The target is the ribosome maturation factor RimM from Caldimicrobium thiodismutans: MTETDLIPLFKVLSTHGLKGDLRVALLTLNQDLLSHIQKLYLKNKEEVPLVIKSIQKGPGFNIFLLSLEEIDFERAKGLLNKILYLKPSDLPELKEEEFYYYQLEGLKIVDRKDKFWGEVSGVMPLGEYDLLLIKTPEGKEFYLPLVDEYVEEVNIKEKIILVKEIEDLVKSQR

The starting design is a 67-residue minibinder: MERREVEKEIYIFSANGLYILVIQLYEEEDEDITIEYYRVIIFRNGEIITDEIKYLKNSDPFKVRRR

Modelled complex:
């Protein structure tokens, strides 16, 4: 994504009013997150935070009205169509057995025989199931359901996902 | 955003009667985001239990999951 691991949070759709407020699309369904954040960033100005003054729900699905400190109408126009990012360090702490989905990206898929199957390149939540997209060292891809039949452990600290008995699953996709 | 049509069928099977069919429909690119749209059909024991269009900028990065 970026060298600082910034994570997209909002897409700026338009200005709202004449005081520099913004109408933004939230890029997550985790709306509770919004009560715990204070700073946003632009990709090209990663060391200059945009300080949040307020966030209010707007009309439409996942649409919000965002007020930023020291942003007037002219500066707000310069943000149109930009992505506003979070730093991972600004996220609220999770319980020890919880993790954010973004933390799954880049994890290494290994089995008990130390075979390296690839790295997570994406996650697709399917409601009852989560489906991981795995990119192999050869540049091919397969899907891995995040279920106990195939996944023994997700270890964020060691950056691995320990799997079992996935040979037939992988063959069936190629 | 630039939309690119992709027609790729991906079949995923499991031993417990679960069958997942994923069809990639479109990709849309913006400067920092690629959004992929999929049709996902899930079968259990031969019956369709889900037939939905999902999108992915490869998931919701801020969704929280219990281990």

The site on RimM mixes greasy and charged surfaces. Phe99, Tyr100 and Tyr101 form an aromatic stretch, Met124 and Tyr143 lie on strands, and the loop from Leu146 to Val151 combines hydrophobic and acidic side chains. Every structure and binding outcome here is computed, not measured.

## Mutant 1: S59L+R67Y

These edits replace binder loop residues Ser59 and Arg67. Their contacts are unknown, because the starting design cannot be reliably placed on RimM. Following S59L+R67Y, the complex shows impaired predicted binding. The mutant's position is also uncertain, so contacts offer no explanation.

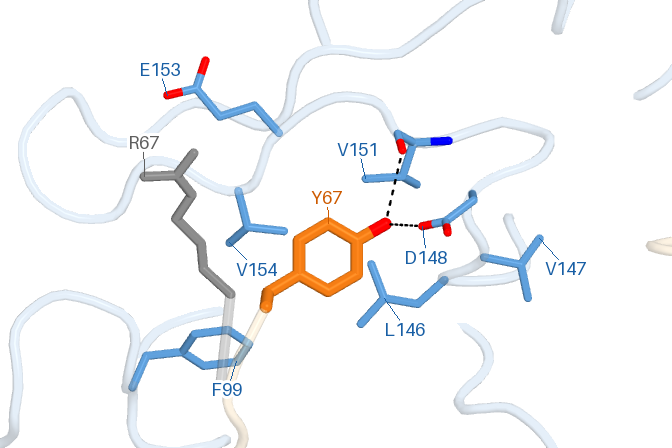
R67Y is shown with the old side chain gray, the new one orange, and target residues including Phe99, Leu146 and Asp148 blue. Here and below, any dashes link polar atoms that lie close in one sampled model; some don't hold up in repeat predictions, and the text doesn't count them.

## Mutant 2: Y38I+R44W

Tyr38 and Arg44 sit on the binder's fourth strand, with no established partners. For the Y38I+R44W variant, the computed strength of binding shrinks. No dependable docking emerges, and neither edit can be singled out as the cause.

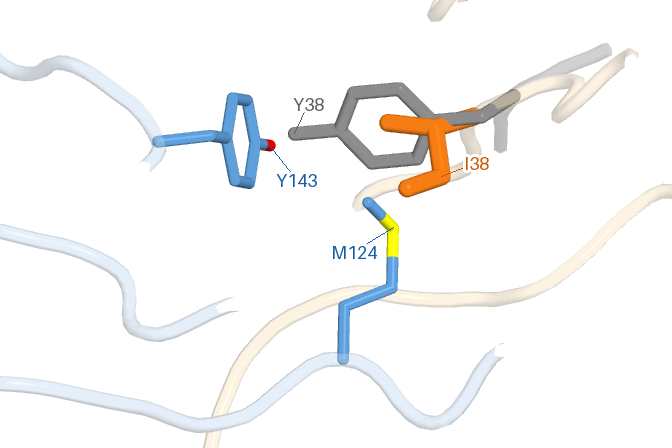
Y38I appears near target Met124 and Tyr143, with the old binder laid onto the new pose.

## Mutant 3: E9K

This edit reverses the charge of binder loop residue Glu9, whose contacts are unknown. In a word, the prediction for E9K is neutral. The placement remains unresolved, and the starting design stays the running best.

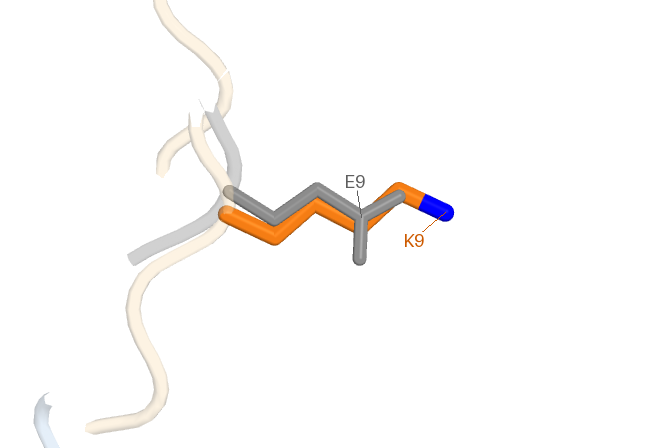
E9K is shown with the old binder laid onto the new pose and no target residue close enough to draw.

## Mutant 4: K63V

Binder loop residue Lys63, with no assigned contacts, becomes a small hydrophobic valine. The K63V interface is predicted to bind about as well as before, and the edit is not kept. Val63 does have a modelled position, against target Leu94, Glu98 and Tyr100, but those contacts bring no clear gain.

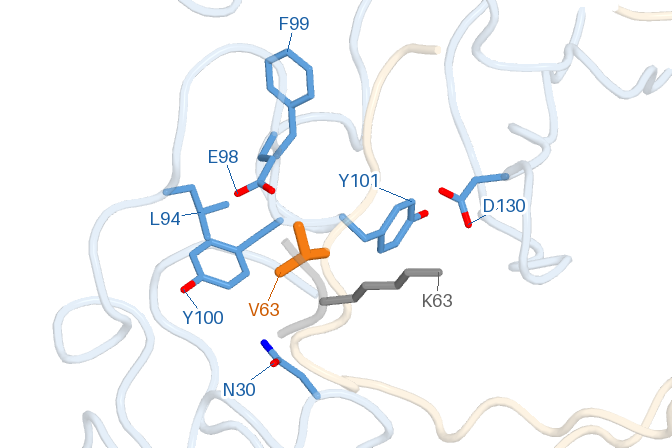
K63V is shown with target residues including Leu94, Glu98 and Tyr100.

## Mutant 5: N58R+K63R

Arginines replace binder loop residues Asn58 and Lys63, neither reliably placed in the running best. Predicted affinity for N58R+K63R goes down. The mutant has no trustworthy pose from which to infer a reason.

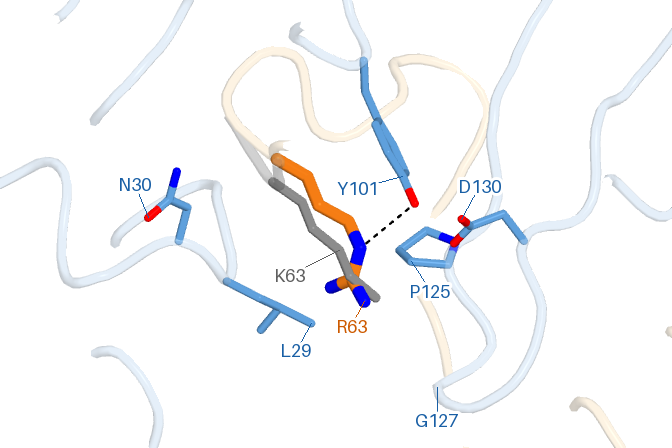
K63R is shown with target residues including Asn30, Tyr101 and Asp130.

## Mutant 6: F62A

Binder loop residue Phe62, whose partners are undetermined, loses its aromatic ring. Following F62A, the complex shows improved predicted binding, and this becomes the running best. Ala62 rests against target Tyr101, and their backbones share a hydrogen bond. The smaller side chain plausibly lets the main chains approach closely enough to pair.

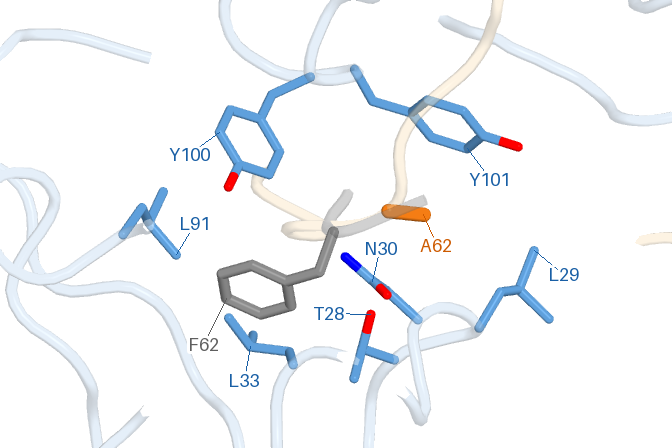
F62A is shown with target residues including Leu29, Tyr100 and Tyr101.

## Mutant 7: E31D

This edit shortens binder loop residue Glu31, which touches target Ile83 and hydrogen-bonds to Tyr85. For E31D, the expected strength of binding persists, and the running best is unchanged. Asp31 only grazes target Lys11, Asn81 and Ile83, suggesting that the lost hydrogen bond contributes little.

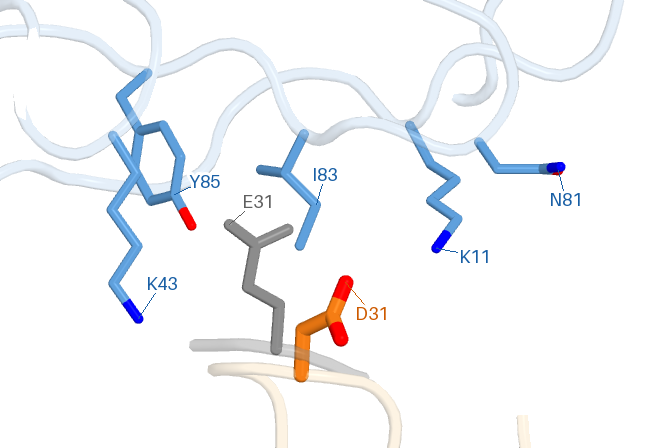
E31D is shown with target Lys11, Lys43, Asn81, Ile83 and Tyr85.

## Mutant 8: E31A

Alanine now removes the acidic group from binder Glu31, the partner of target Ile83 and Tyr85. The one-word summary of E31A's predicted effect is neutral, so Glu31 stays. Ala31 makes no lasting contact. Together with E31D, this suggests that a side chain can touch the target yet be dispensable.

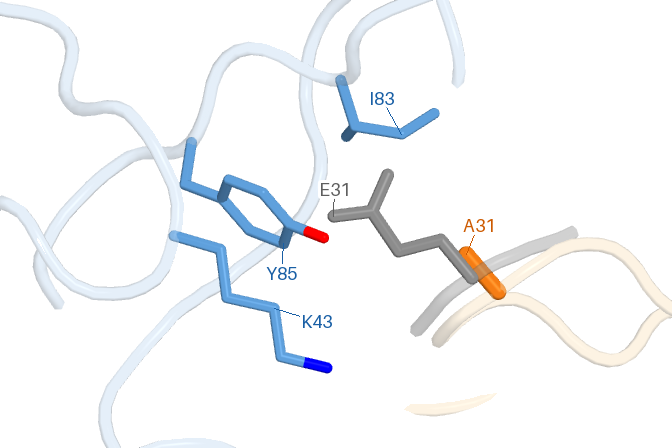
E31A is shown with target Lys43, Ile83 and Tyr85.

## Mutant 9: R66Y

Binder loop residue Arg66 forms salt bridges with target Glu97 and Asp148, touches Leu146 and Val151, and hydrogen-bonds to the backbones of Glu97, Val151 and Glu152. With R66Y, the interface is predicted to bind far better, giving a new running best.

Tyr66 keeps the bonds to target Glu97 and Val151 backbones, hydrogen-bonds to Asp148, and nestles among Leu146, Val147, Val151 and Val154. Its ring probably suits this greasy patch better than a charged group does, while its hydroxyl can still serve polar partners. Nearby contacts shift too, with binder Val64 now reaching target Phe99.

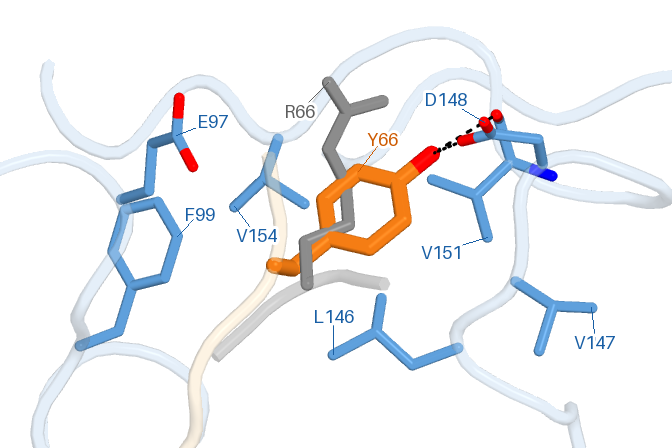
R66Y is shown with target residues including Leu146, Val147, Asp148 and Val151.

## Mutant 10: Y11F+I33V+K57I+K63V

On the binder's strands, Tyr11 hydrogen-bonds to target Glu141 and touches Phe142 and Tyr143, Ile33 meets target Pro8, Leu27 and Ile83, and Lys57 bonds to target Leu27's backbone. Binder loop residue Lys63 lies against target Leu94, Glu98 and Tyr100, forming a salt bridge with Glu98. Following these four edits, the complex shows improved computed binding, and all are carried forward.

Phe11 still touches target Glu141 and Tyr143, and binder Gln24 now supplies a hydrogen bond to that glutamate. Val33 keeps target Pro8 and Leu27, Ile57 covers target Leu27 and Thr28, and Val63 retains the lysine's neighbours without the salt bridge. Hydrophobic packing may suit these surfaces, but no single edit earns the credit, and K63V alone is neutral in the starting design.

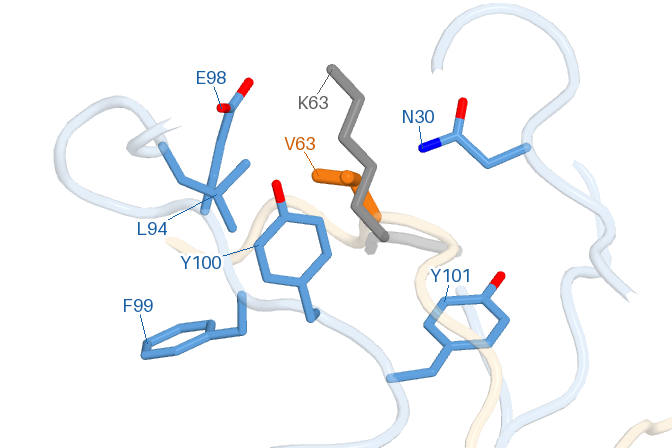
K63V is shown with target residues including Leu94, Glu98, Phe99 and Tyr100.

## Mutant 11: K54E

Lys54, on the binder's fifth strand, leans on target Met124. Predicted affinity for K54E drops, and the lysine stays. Glu54 touches target Leu126 instead, while binder Ala15 loses target Pro145 and binder Asn16 loses Val147 and its hydrogen bond to Glu149. The charge reversal may shift the binder enough to loosen these other contacts.

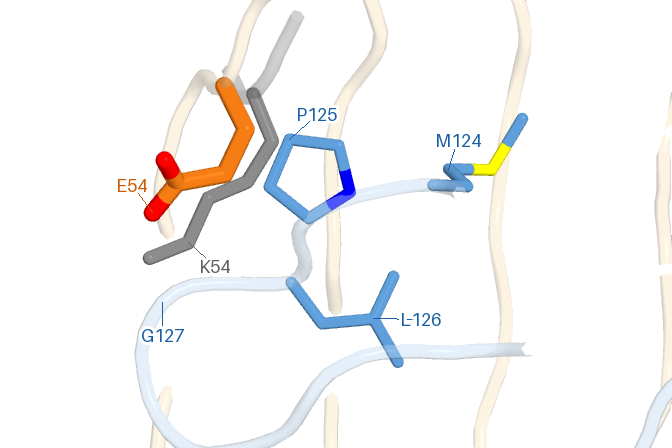
K54E is shown with target Met124, Pro125, Leu126 and Gly127.

## Mutant 12: S14P+N16E

Ser14, on the binder's second strand, hydrogen-bonds through its backbone to target Tyr150. Binder loop residue Asn16 does likewise with target Glu149 and touches Val147. For S14P+N16E, the modelled strength of binding shrinks, and both edits are dropped.

Neither new residue holds a steady contact, and binder Phe11 and Phe13 both lose target Tyr143. Proline lacks a backbone hydrogen-bond donor, and glutamate may be repelled by target Asp148 and Glu149, so either could be responsible.

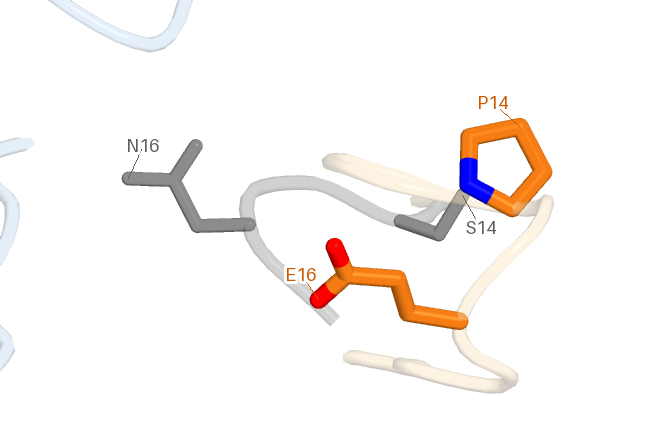
S14P+N16E is shown with the old binder laid onto the new pose and no target residue near enough to draw.

## Mutant 13: L56S+S59G

Leu56, on the binder's fifth strand, contacts target Gly122, Val123 and Leu133, while the backbone of binder loop residue Ser59 hydrogen-bonds to target Glu105. In a word, the prediction for L56S+S59G is better, and it becomes the running best.

Ser56 touches target Met124, and Gly59 preserves the Glu105 bond. Binder Gln24 gains a hydrogen bond to target Tyr143, although Tyr66 loses its backbone pairing with target Glu97. Smaller residues may let the loop settle more comfortably, but their contributions cannot be separated.

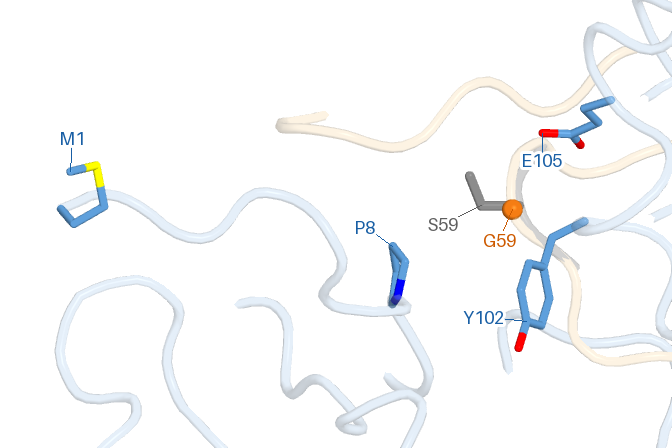
S59G is shown with target Met1, Pro8, Tyr102 and Glu105.

## Mutant 14: Y38A+R65K

Binder strand residue Tyr38 now touches target Met124. Binder loop residue Arg65 lies against target Tyr129 and hydrogen-bonds to Asp130 and the backbone of Gly127. The Y38A+R65K interface is predicted to bind better, and both edits are kept.

Ala38 still reaches target Met124, and Lys65 keeps Tyr129 and Asp130 but loses Gly127. With nothing new formed, the contacts do not explain the gain.

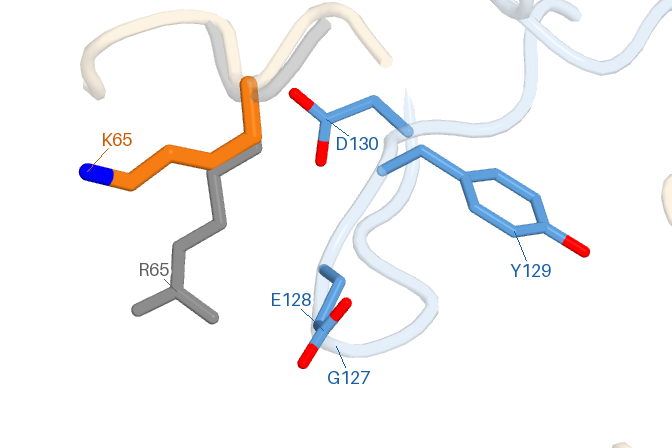
R65K is shown with target Gly127, Glu128, Tyr129 and Asp130.

## Mutant 15: E9Y+I12V

Binder Glu9 sits near the like-charged target Glu141, and the backbone of Ile12, on the binder's second strand, hydrogen-bonds to target Ser172. Following E9Y+I12V, the complex shows severely impaired predicted binding, and the running best stands. The binder can no longer be placed reliably, so the cause is unclear. Removing an apparent charge repulsion does not ensure a gain.

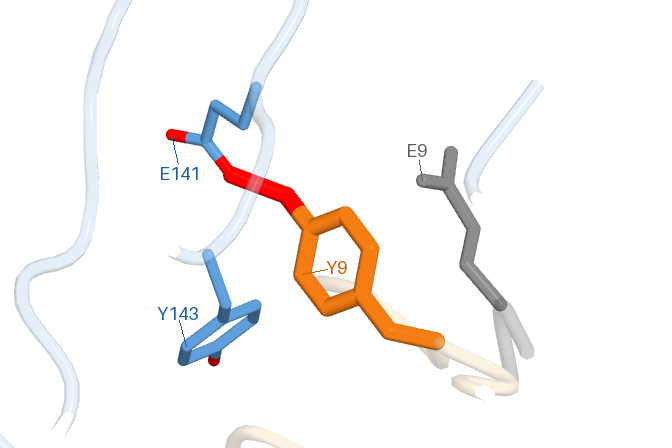
E9Y is shown with target Glu141 and Tyr143.

## What the predictions favor

The overall best is mutant 14, predicted to bind far better than the start and in a well-defined pose: MERREVEKEIFIFSANGLYILVIQLYEEEDEDVTIEYARVIIFRNGEIITDEIKYSINGDPAVVKYR

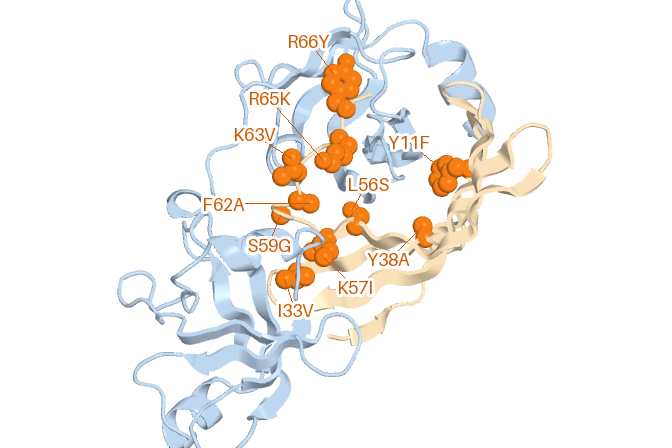
The final complex is shown with the target pale blue, the binder pale orange, and side chains that differ from the start as orange spheres.

The predictions favor a binder tail that pairs its backbone with target Phe99, Tyr101, Tyr102, Asp130 and Leu146. The clearest preferences, each isolated by a single edit, are a small alanine at binder position 62 and tyrosine at 66, facing the target's hydrophobic Leu146 to Val151 patch. Binder Pro61 and Val64 add nonpolar packing, though neither is varied.

On the binder's strands, aromatic Phe11 and Phe13 cover target Tyr143, while aliphatic Val33 and Ile57 meet target Leu27. The edits at binder positions 11, 33 and 57 are favored only as parts of groups, as are small residues at 38, 56 and 59, valine at 63 and lysine at 65. Position 31 tolerates shorter side chains.

The predictions argue against glutamate at binder position 54 and against the pairs S14P+N16E and E9Y+I12V. They favor preserving the binder stretch from 9 to 16, whose backbone hydrogen-bonds to target Glu149, Tyr150 and Ser172.